# A nanobody against a Planctomycetota HPt domain

The surface this nanobody covers is built from several helices and the loops beside them. The helices present leucine, methionine and aromatic side chains alongside a few charged ones, while the loops offer polar groups and exposed backbone. The target is an HPt domain-containing protein from Planctomycetota, and the sequence used may be just one domain of it.

Target: MRLLNFEMMTNLQNTEPLTNDNNLNLYATLSIFVTKAPRLMDCIQETIKSENITELEEYAAKLIIFSDNAQLEGFTQRVKNLIIAARENNFHIAEKEVESLRESFEKMTKMVCSAI

Starting nanobody: DVQLVESGGGLVQPGGSLRLSCAASGRTFSTYAMGWFRQAPGKAREFVVAILRDGTILDAVSLEGRFTISRDNAKNTVYLQINSLRPEDTAVYYCASSPRGGGLWGVFEDTYAYWGQGTLVTVSS

Co-folded model of the target and the binder:
């Protein structure tokens, strides 16, 4: 994944170099998240329609691993909220949560993907 | 659980300056990534500036450096200094935090788990 649009939209005001291994790992983990999240959100949406809480939790746990590795704490928290809603049999709320996650994901990918 | 409260908004004249404050509750504020976002009437919320966990500062290029973030760990507070105010800076300004840190992703709303209610800044001649 390429982050050209992101680098063009922000300034770094810290004088330290960007060669930090943690920064390189963050680029890699975001790329994995962007690659894996669409299918997982599709699977979660299917489990909401079928009210299959066991499979919902399995897919959501995988999605959390990827968002957490990418340090997207807000996204991770919203997936956890989706799980809570499903456990409470509020599948209407869970459906709204997955739709909201998809919208914010698409906004983020437009910011970070230039040619794909 | 983190609570954020913004303050310092108000009516200012073009060319003026304003400092917004965001008081945070929490045990270890100094390791939080903190960001400022704004939402003008009828527009999507947009990134303004952030200070990352390691002290790195990100700012939006389009804002031409007029917005400066600073952190006071003793007071658990972040500040947004806004200089050379323009009418287009009229917006509700939101403080956001990521206690676990967001790395270089401080520009993304999805980095931040906690949000304040916002403070209104109106720039009018």
């Amino acid at each position: 994944m390429r982050l050209l649009n992101f680098e063009m939209m922000t300034n770094l005001q810290n004088t330290e170099p960007l060669t930090n291994d943690n920064n390189l790992n963050l680029y890699a983990t975001l790329s994995i998240f962007v690659t894996k999240a669409p299918r997982l959100m599709d699977c979660i949406q299917e489990t909401i329609k079928s009210e299959n809480i066991t499979e919902l939790e399995e897919y959501a746990a995988k999605l959390i691993i990827f968002s957490d590795n990418a340090q997207l704490e807000g996204f991770t928290q919203r997936v956890k909220n989706l799980i809570i809603a499903a456990r409470e049999n509020n599948f209407h709320i869970a459906e709204k949560e997955v739709e909201s996650l998809r919208e914010s994901f698409e906004k983020m990918t437009k910011m970070v993907c230039s040619a794909i | 659980d983190v609570q954020l409260v913004e303050s310092g908004g108000g009516l200012v004249q073009p060319g003026g300056s304003l400092r917004l404050s965001c008081a945070a509750s929490g045990r270890t504020f100094s390791t939080y990534a903190m960001g400022w976002f704004r939402q003008a009437p009828g527009k999507a919320r947009e990134f303004v500036v952030a200070i990352l966990r390691d002290g790195t500062i990100l700012d939006a290029v389009s804002l031409e450096g007029r917005f400066t973030i600073s952190r006071d760990n003793a007071k658990n507070t972040v500040y947004l200094q806004i200089n050379s105010l323009r009418p287009e800076d009229t917006a509700v300004y939101y403080c956001a935090s990521s206690p676990r840190g967001g790395g270089l992703w401080g520009v993304f709303e999805d980095t931040y788990a906690y949000w304040g209610q916002g403070t209104l800044v109106t720039v009018s001649s």

None of these binders has been made or tested, so every structure and binding effect is a prediction. Residues are numbered sequentially along each chain, not by an antibody scheme. Each design applies one or more swaps to the nanobody and is compared with the parent, the best design up to that point.

## CDR2 and the hydrophobic side of CDR3

Leu58Thr + Leu104Tyr + Phe108Tyr is predicted to impair binding severely. In the parent, CDR2's Leu58 rests on target Leu12, while in CDR3 Leu104 lies against target Asn23 and Tyr27, and Phe108 against target Met108, Met111 and Val112. Each swap brings a hydroxyl to a packing contact, which may be costly without a hydrogen-bond partner. The model cannot place this design reliably, so its new contacts are unknown.

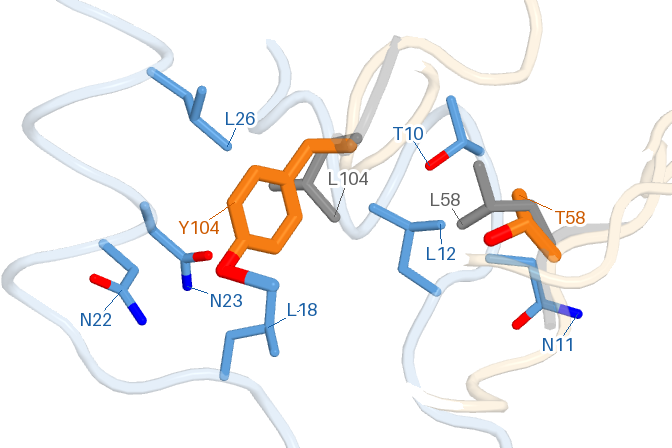
Leu104Tyr and Leu58Thr near target Asn11, Leu12, Asn23 and Leu26, with old side chains gray, new ones orange and target residues blue. The close-ups each come from a single predicted structure, whose polar contacts are dashed; only those that persist from model to model count as bonds in the text.

With Leu104Phe + Thr111Leu, predicted affinity falls sharply. The first swap enlarges the side chain facing target Asn23 and Tyr27. The second changes a CDR3 residue that hydrogen-bonds to target Gly74 backbone to backbone, a bond leucine could also make in principle. No dependable pose emerges, and the old contacts do not explain the loss.

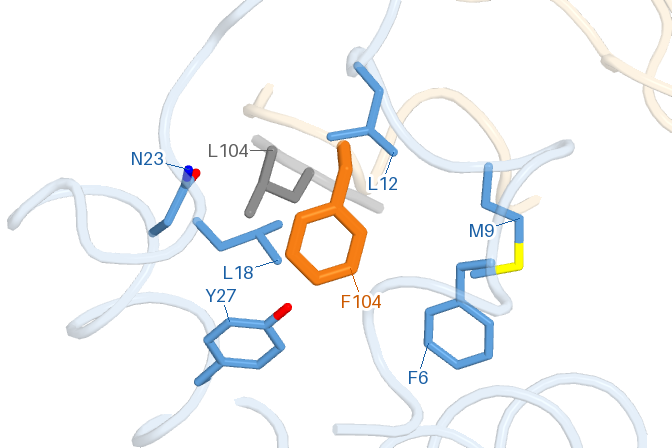
Leu104Phe beside target Met9, Leu18, Asn23 and Tyr27.

For Ile57Leu + Phe108Tyr, the predicted effect is strongly negative. Ile57 in the parent's CDR2 leans on target Gln13 and pairs with its backbone. The new complex is too uncertain to read. Both designs carrying Tyr108 fare badly, suggesting that a hydroxyl sits poorly among the target's methionines and valine, though this swap is never tested alone.

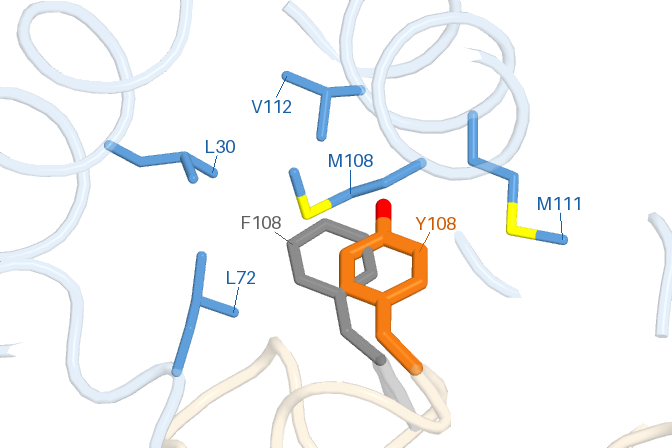
Phe108Tyr among target Met108, Met111 and Val112.

## CDR3 around the target's Gln71 and Glu73

Gly101Lys + Gly103Arg + Thr111Ser lowers predicted affinity by a wide margin. In the parent, Gly101 only grazes target Gln71 and Glu73, Gly103 hydrogen-bonds to Gln71 through its backbone, and Thr111 pairs with target Gly74. Glycine permits bends that other residues resist, so long, charged replacements may distort the loop. Without a credible pose, that remains a guess.

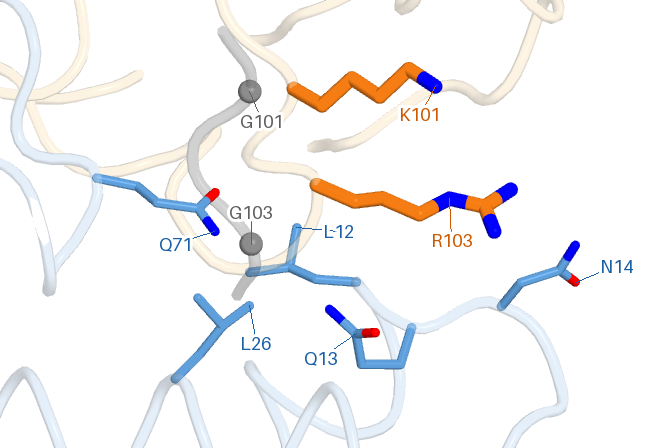
Gly103Arg and Gly101Lys near target Gln13, Leu26 and Gln71.

Arg100Ser + Leu104Phe + Glu109Arg is predicted to impair binding greatly. Besides enlarging residue 104, it removes the partners for the parent's salt bridges: binder Arg100 pairs with target Asp68, and binder Glu109 with target Lys107. Arginine at 109 would face a like charge. This is a plausible cause, but the model settles on no arrangement that could confirm it.

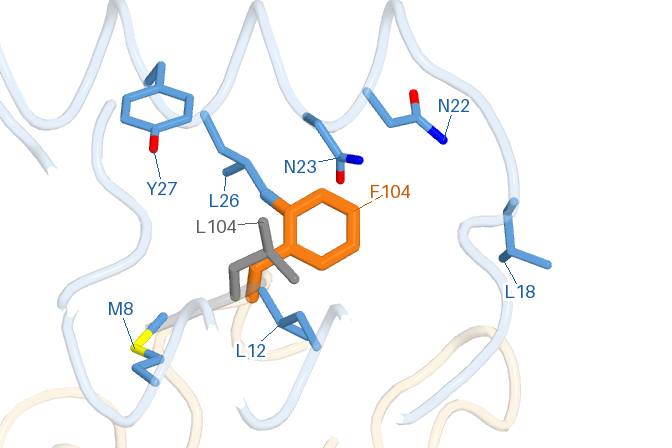
Leu104Phe with target Leu18, Asn23, Leu26 and Tyr27.

Gly101Ile alone makes predicted affinity drop steeply, leaving no trustworthy pose. Since the parent's glycine scarcely meets the target, lost contacts cannot account for this. A bulky, beta-branched side chain may instead restrict the shape that CDR3 can take.

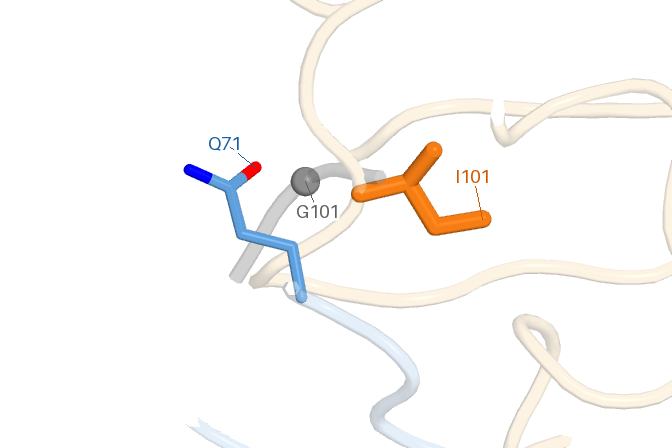
Gly101Ile near target Gln71, with the variant laid onto the parent's pose.

The predicted effect of Gly101His is negative. Histidine only brushes target Gln71, and the hydrogen bond from binder Ser98 to target Glu73 disappears. The ring seems to add little while unsettling a nearby contact.

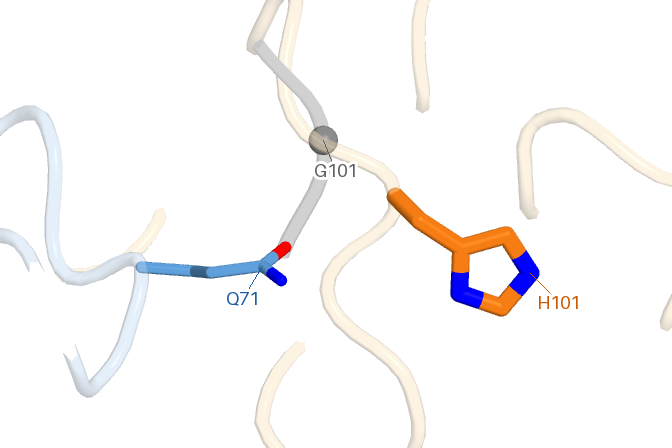
Gly101His next to target Gln71.

With Gly101Thr + Asp110Ile, predicted affinity decreases. Thr101 holds no lasting contact with the target. The parent's Asp110, in CDR3, lies against target Phe75, forms a salt bridge with target Arg78 and hydrogen-bonds to target Ser104. Isoleucine gives up those polar bonds, keeps the backbone pairing with target Gly74 and Phe75, and packs against target Leu72, Phe75, Ser104 and Met108. Binder Pro99 also settles against target Glu73. Given the single swaps at 101, threonine could be the liability, masking whatever isoleucine contributes.

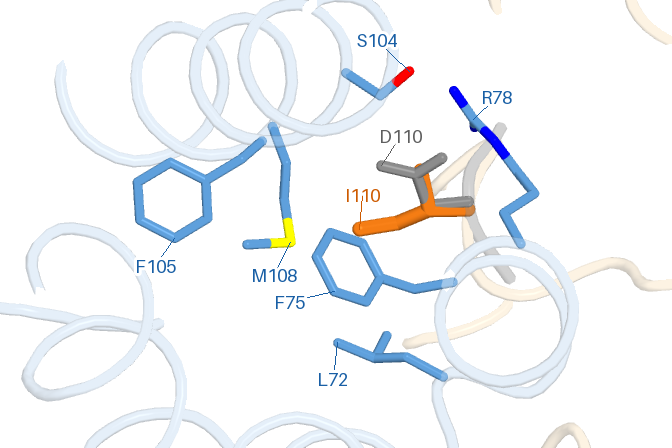
Asp110Ile among target Leu72, Phe75, Arg78, Ser104 and Met108.

Arg100Lys + Trp105Pro is predicted to impair binding. Lysine keeps arginine's contacts with target Glu73 but loses the salt bridge to target Asp68, so charge alone does not preserve that pairing. In the parent, Trp105 spreads across target Leu26, Tyr27 and Leu30 and hydrogen-bonds to the backbone of target Ala70, whereas proline reaches only Leu26. Either loss could matter.

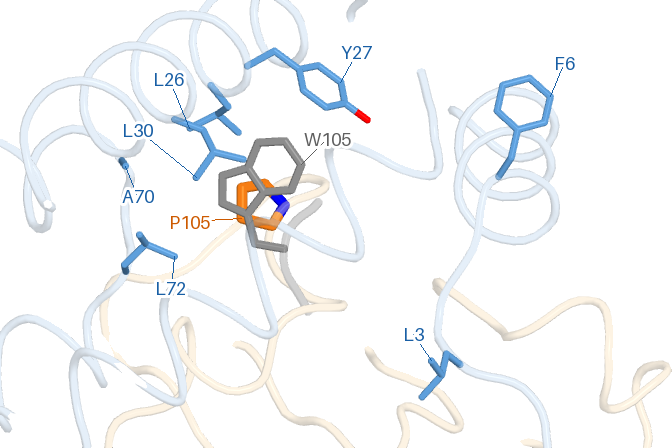
Trp105Pro beside target Leu26, Tyr27, Leu30 and Ala70.

## CDR3 against the target's helices

Asp110Phe is predicted to improve binding. The ring gives up aspartate's bonds to target Arg78 and Ser104 but packs among target Leu72, Phe75, Leu101, Ser104, Phe105 and Met108, with the backbone pairing to Gly74 and Phe75 intact. The pose shifts, and binder Leu104 gains contact with target Leu26. Because this swap stands alone, the gain is its own: covering a largely nonpolar pocket appears to be worth more than the salt bridge. This design becomes the parent.

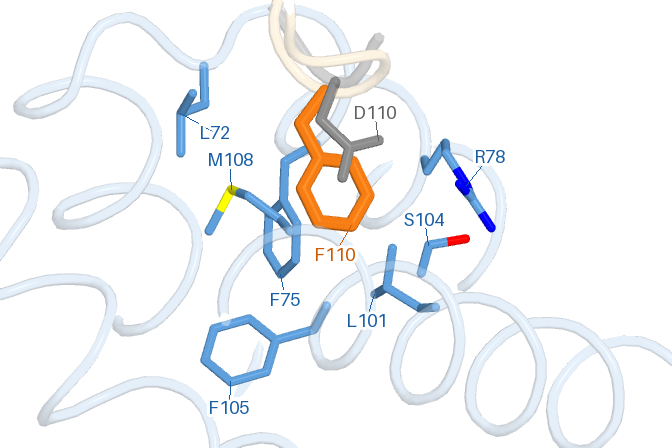
Asp110Phe with target Leu72, Phe75, Arg78, Leu101, Phe105 and Met108.

Predicted affinity falls heavily with Arg100Gln + Phe110Val + Tyr112Asn. Glutamine cannot form a salt bridge with target Asp68, valine is much smaller than the ring it replaces, and binder Tyr112 has only marginal contact with target Gly74 to lose. The first two swaps are the more obvious suspects, but the pose is too uncertain to say.

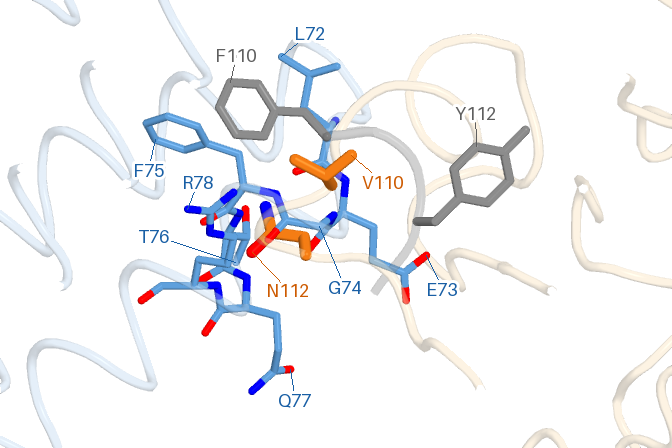
Phe110Val and Tyr112Asn near target Leu72, Gly74, Phe75 and Arg78, with the variant laid onto the parent's pose.

For Leu104Ser + Phe108Val, the predicted effect is negative. Where leucine packs against target Asn23, Leu26 and Tyr27, serine merely skims Leu26 and Gln71. Valine retains target Met108 but no longer reaches target Met111 or Val112. Both swaps shrink a hydrophobic contact, which probably explains the decline.

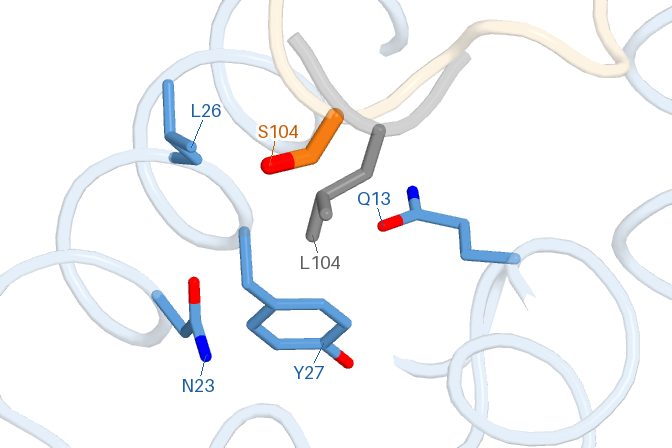
Leu104Ser beside target Asn23, Leu26 and Tyr27.

Pro99Asn + Phe110Lys brings a large decrease in predicted affinity, and no convincing pose. The parent's Pro99 hardly touches target Glu73, though it may stiffen CDR3. Lysine at 110 would put a positive charge in the nonpolar pocket, close to target Arg78, which is likely to be unfavorable.

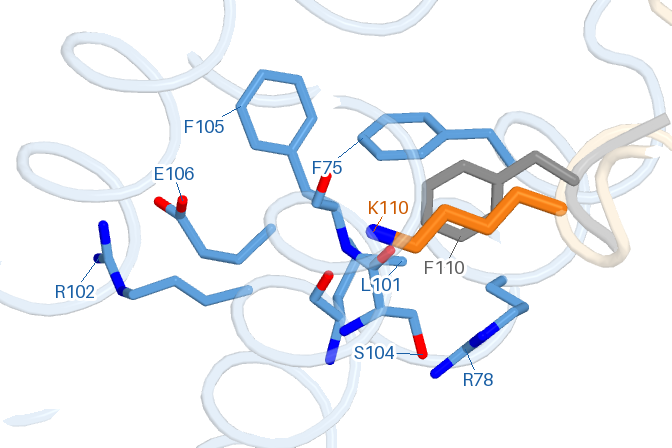
Phe110Lys near target Phe75, Arg78, Leu101 and Phe105, with the variant laid onto the parent's pose.

Predicted affinity rises with Trp105Phe + Phe110Leu. Binder Phe105 stays on target Leu26, Tyr27 and Leu30, losing tryptophan's contact with target Leu72 and its hydrogen bond to Ala70. Leu110 keeps the backbone pairing and covers a smaller patch, made of target Phe75, Ser104 and Met108. Binder Thr111 regains its backbone bond to target Gly74. Smaller hydrophobic side chains may let the loop seat more comfortably, although neither swap can be credited separately. Both carry forward into the new parent.

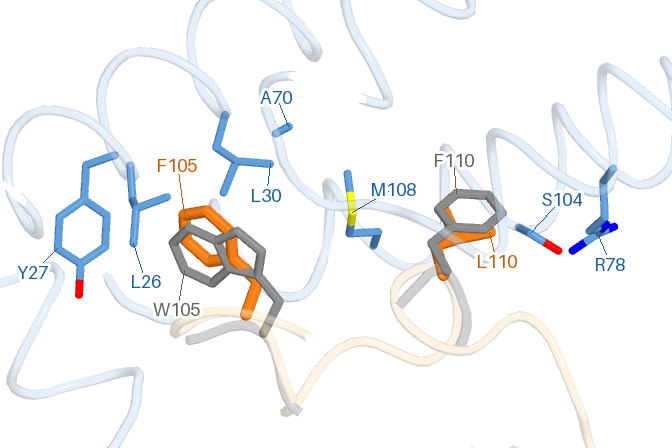
Phe110Leu and Trp105Phe with target Leu26, Tyr27, Leu30, Ser104 and Met108.

Leu104Phe + Phe105Ile + Thr111Tyr increases predicted affinity. While the parent's Leu104 meets target Asn23 and Leu26, phenylalanine also reaches target Met9, Leu18, Tyr27 and Leu30. Ile105 leaves target Leu26 and Tyr27 and sits against Leu30 and Leu72. Tyr111 loses threonine's backbone bonds to target Glu73 and Gly74 and only skirts that loop.

The pose shifts, bringing binder Val61 onto target Asn11, Pro99 onto target Glu73 and Arg100 onto target Gln71. Hydrogen bonds from binder Ser98 and the Arg100 backbone to Glu73 are lost, as is the one from binder Gly103 to Gln71. Leu104Phe also appears in earlier designs that fare badly, with different companion swaps and tryptophan at 105. A smaller neighbor may give its ring room here, but no design isolates that idea. All three swaps pass to the new parent.

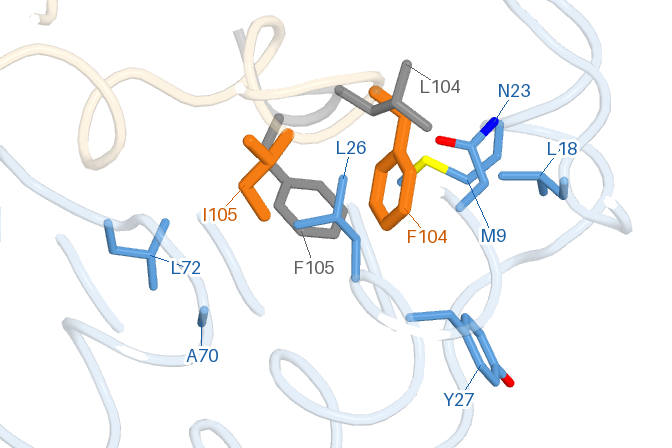
Leu104Phe and Phe105Ile among target Met9, Leu18, Asn23, Leu26, Tyr27 and Leu72.

## The loops at the rim

Leu58Ile + Gly101Glu leaves predicted affinity about the same. The parent's Leu58 now rests on target Thr15, whereas isoleucine touches Thr15 and Gln13 only lightly. Glu101 loses glycine's backbone hydrogen bond to target Gln71 and just grazes Asn22 and Gln71, while binder Tyr111 gains packing against Gln71. These small changes may offset one another, and position 101 can evidently take a side chain in this setting. The parent is retained.

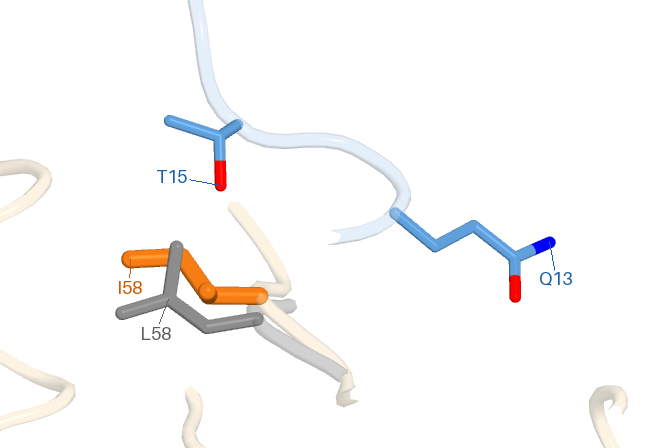
Leu58Ile beside target Gln13 and Thr15.

## The whole interface

The best design differs from the start by Leu104Phe + Trp105Ile + Asp110Leu + Thr111Tyr. Its predicted affinity is much higher, and its interface is modelled with confidence.

Final nanobody: DVQLVESGGGLVQPGGSLRLSCAASGRTFSTYAMGWFRQAPGKAREFVVAILRDGTILDAVSLEGRFTISRDNAKNTVYLQINSLRPEDTAVYYCASSPRGGGFIGVFELYYAYWGQGTLVTVSS

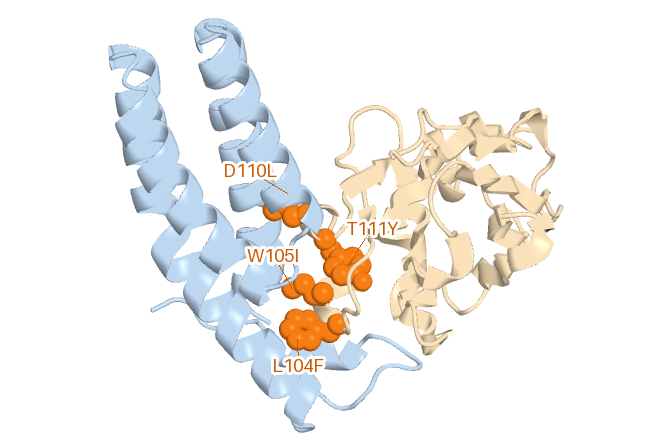
The whole final complex, with the target pale blue, the binder pale orange and the side chains that differ from the start as orange spheres.

The predictions favor a CDR3 that lays well-fitted hydrophobic side chains against the target's helices. The clearest case is binder position 110, where phenylalanine outdoes aspartate and leucine serves in the best design, both keeping the backbone pairing with target Gly74 and Phe75. Binder positions 104 and 105 are best chosen together, with phenylalanine spanning the patch around target Leu26 and Tyr27, and isoleucine meeting Leu30 and Leu72. Binder Phe108 covers target Met8, Met108, Met111 and Val112. Tyr111 makes little contact, and its own contribution is unknown.

Around that core, the predictions favor keeping binder Arg100 against target Asp68 and Glu73, and binder Glu109 against target Lys107. Glycines at binder 101 and 102 offer backbone hydrogen bonds to target Gln71, while binder Leu58, Asp59 and Val61 cover the target's Asn11 to Thr15 stretch.

Isoleucine and histidine at binder 101 are each predicted to impair binding in the starting loop. With less certainty, since the evidence comes from combined swaps, the predictions also argue against serine or tyrosine at binder 104, proline at 105, tyrosine or valine at 108, lysine or valine at 110, and breaking the salt bridges at 100 and 109.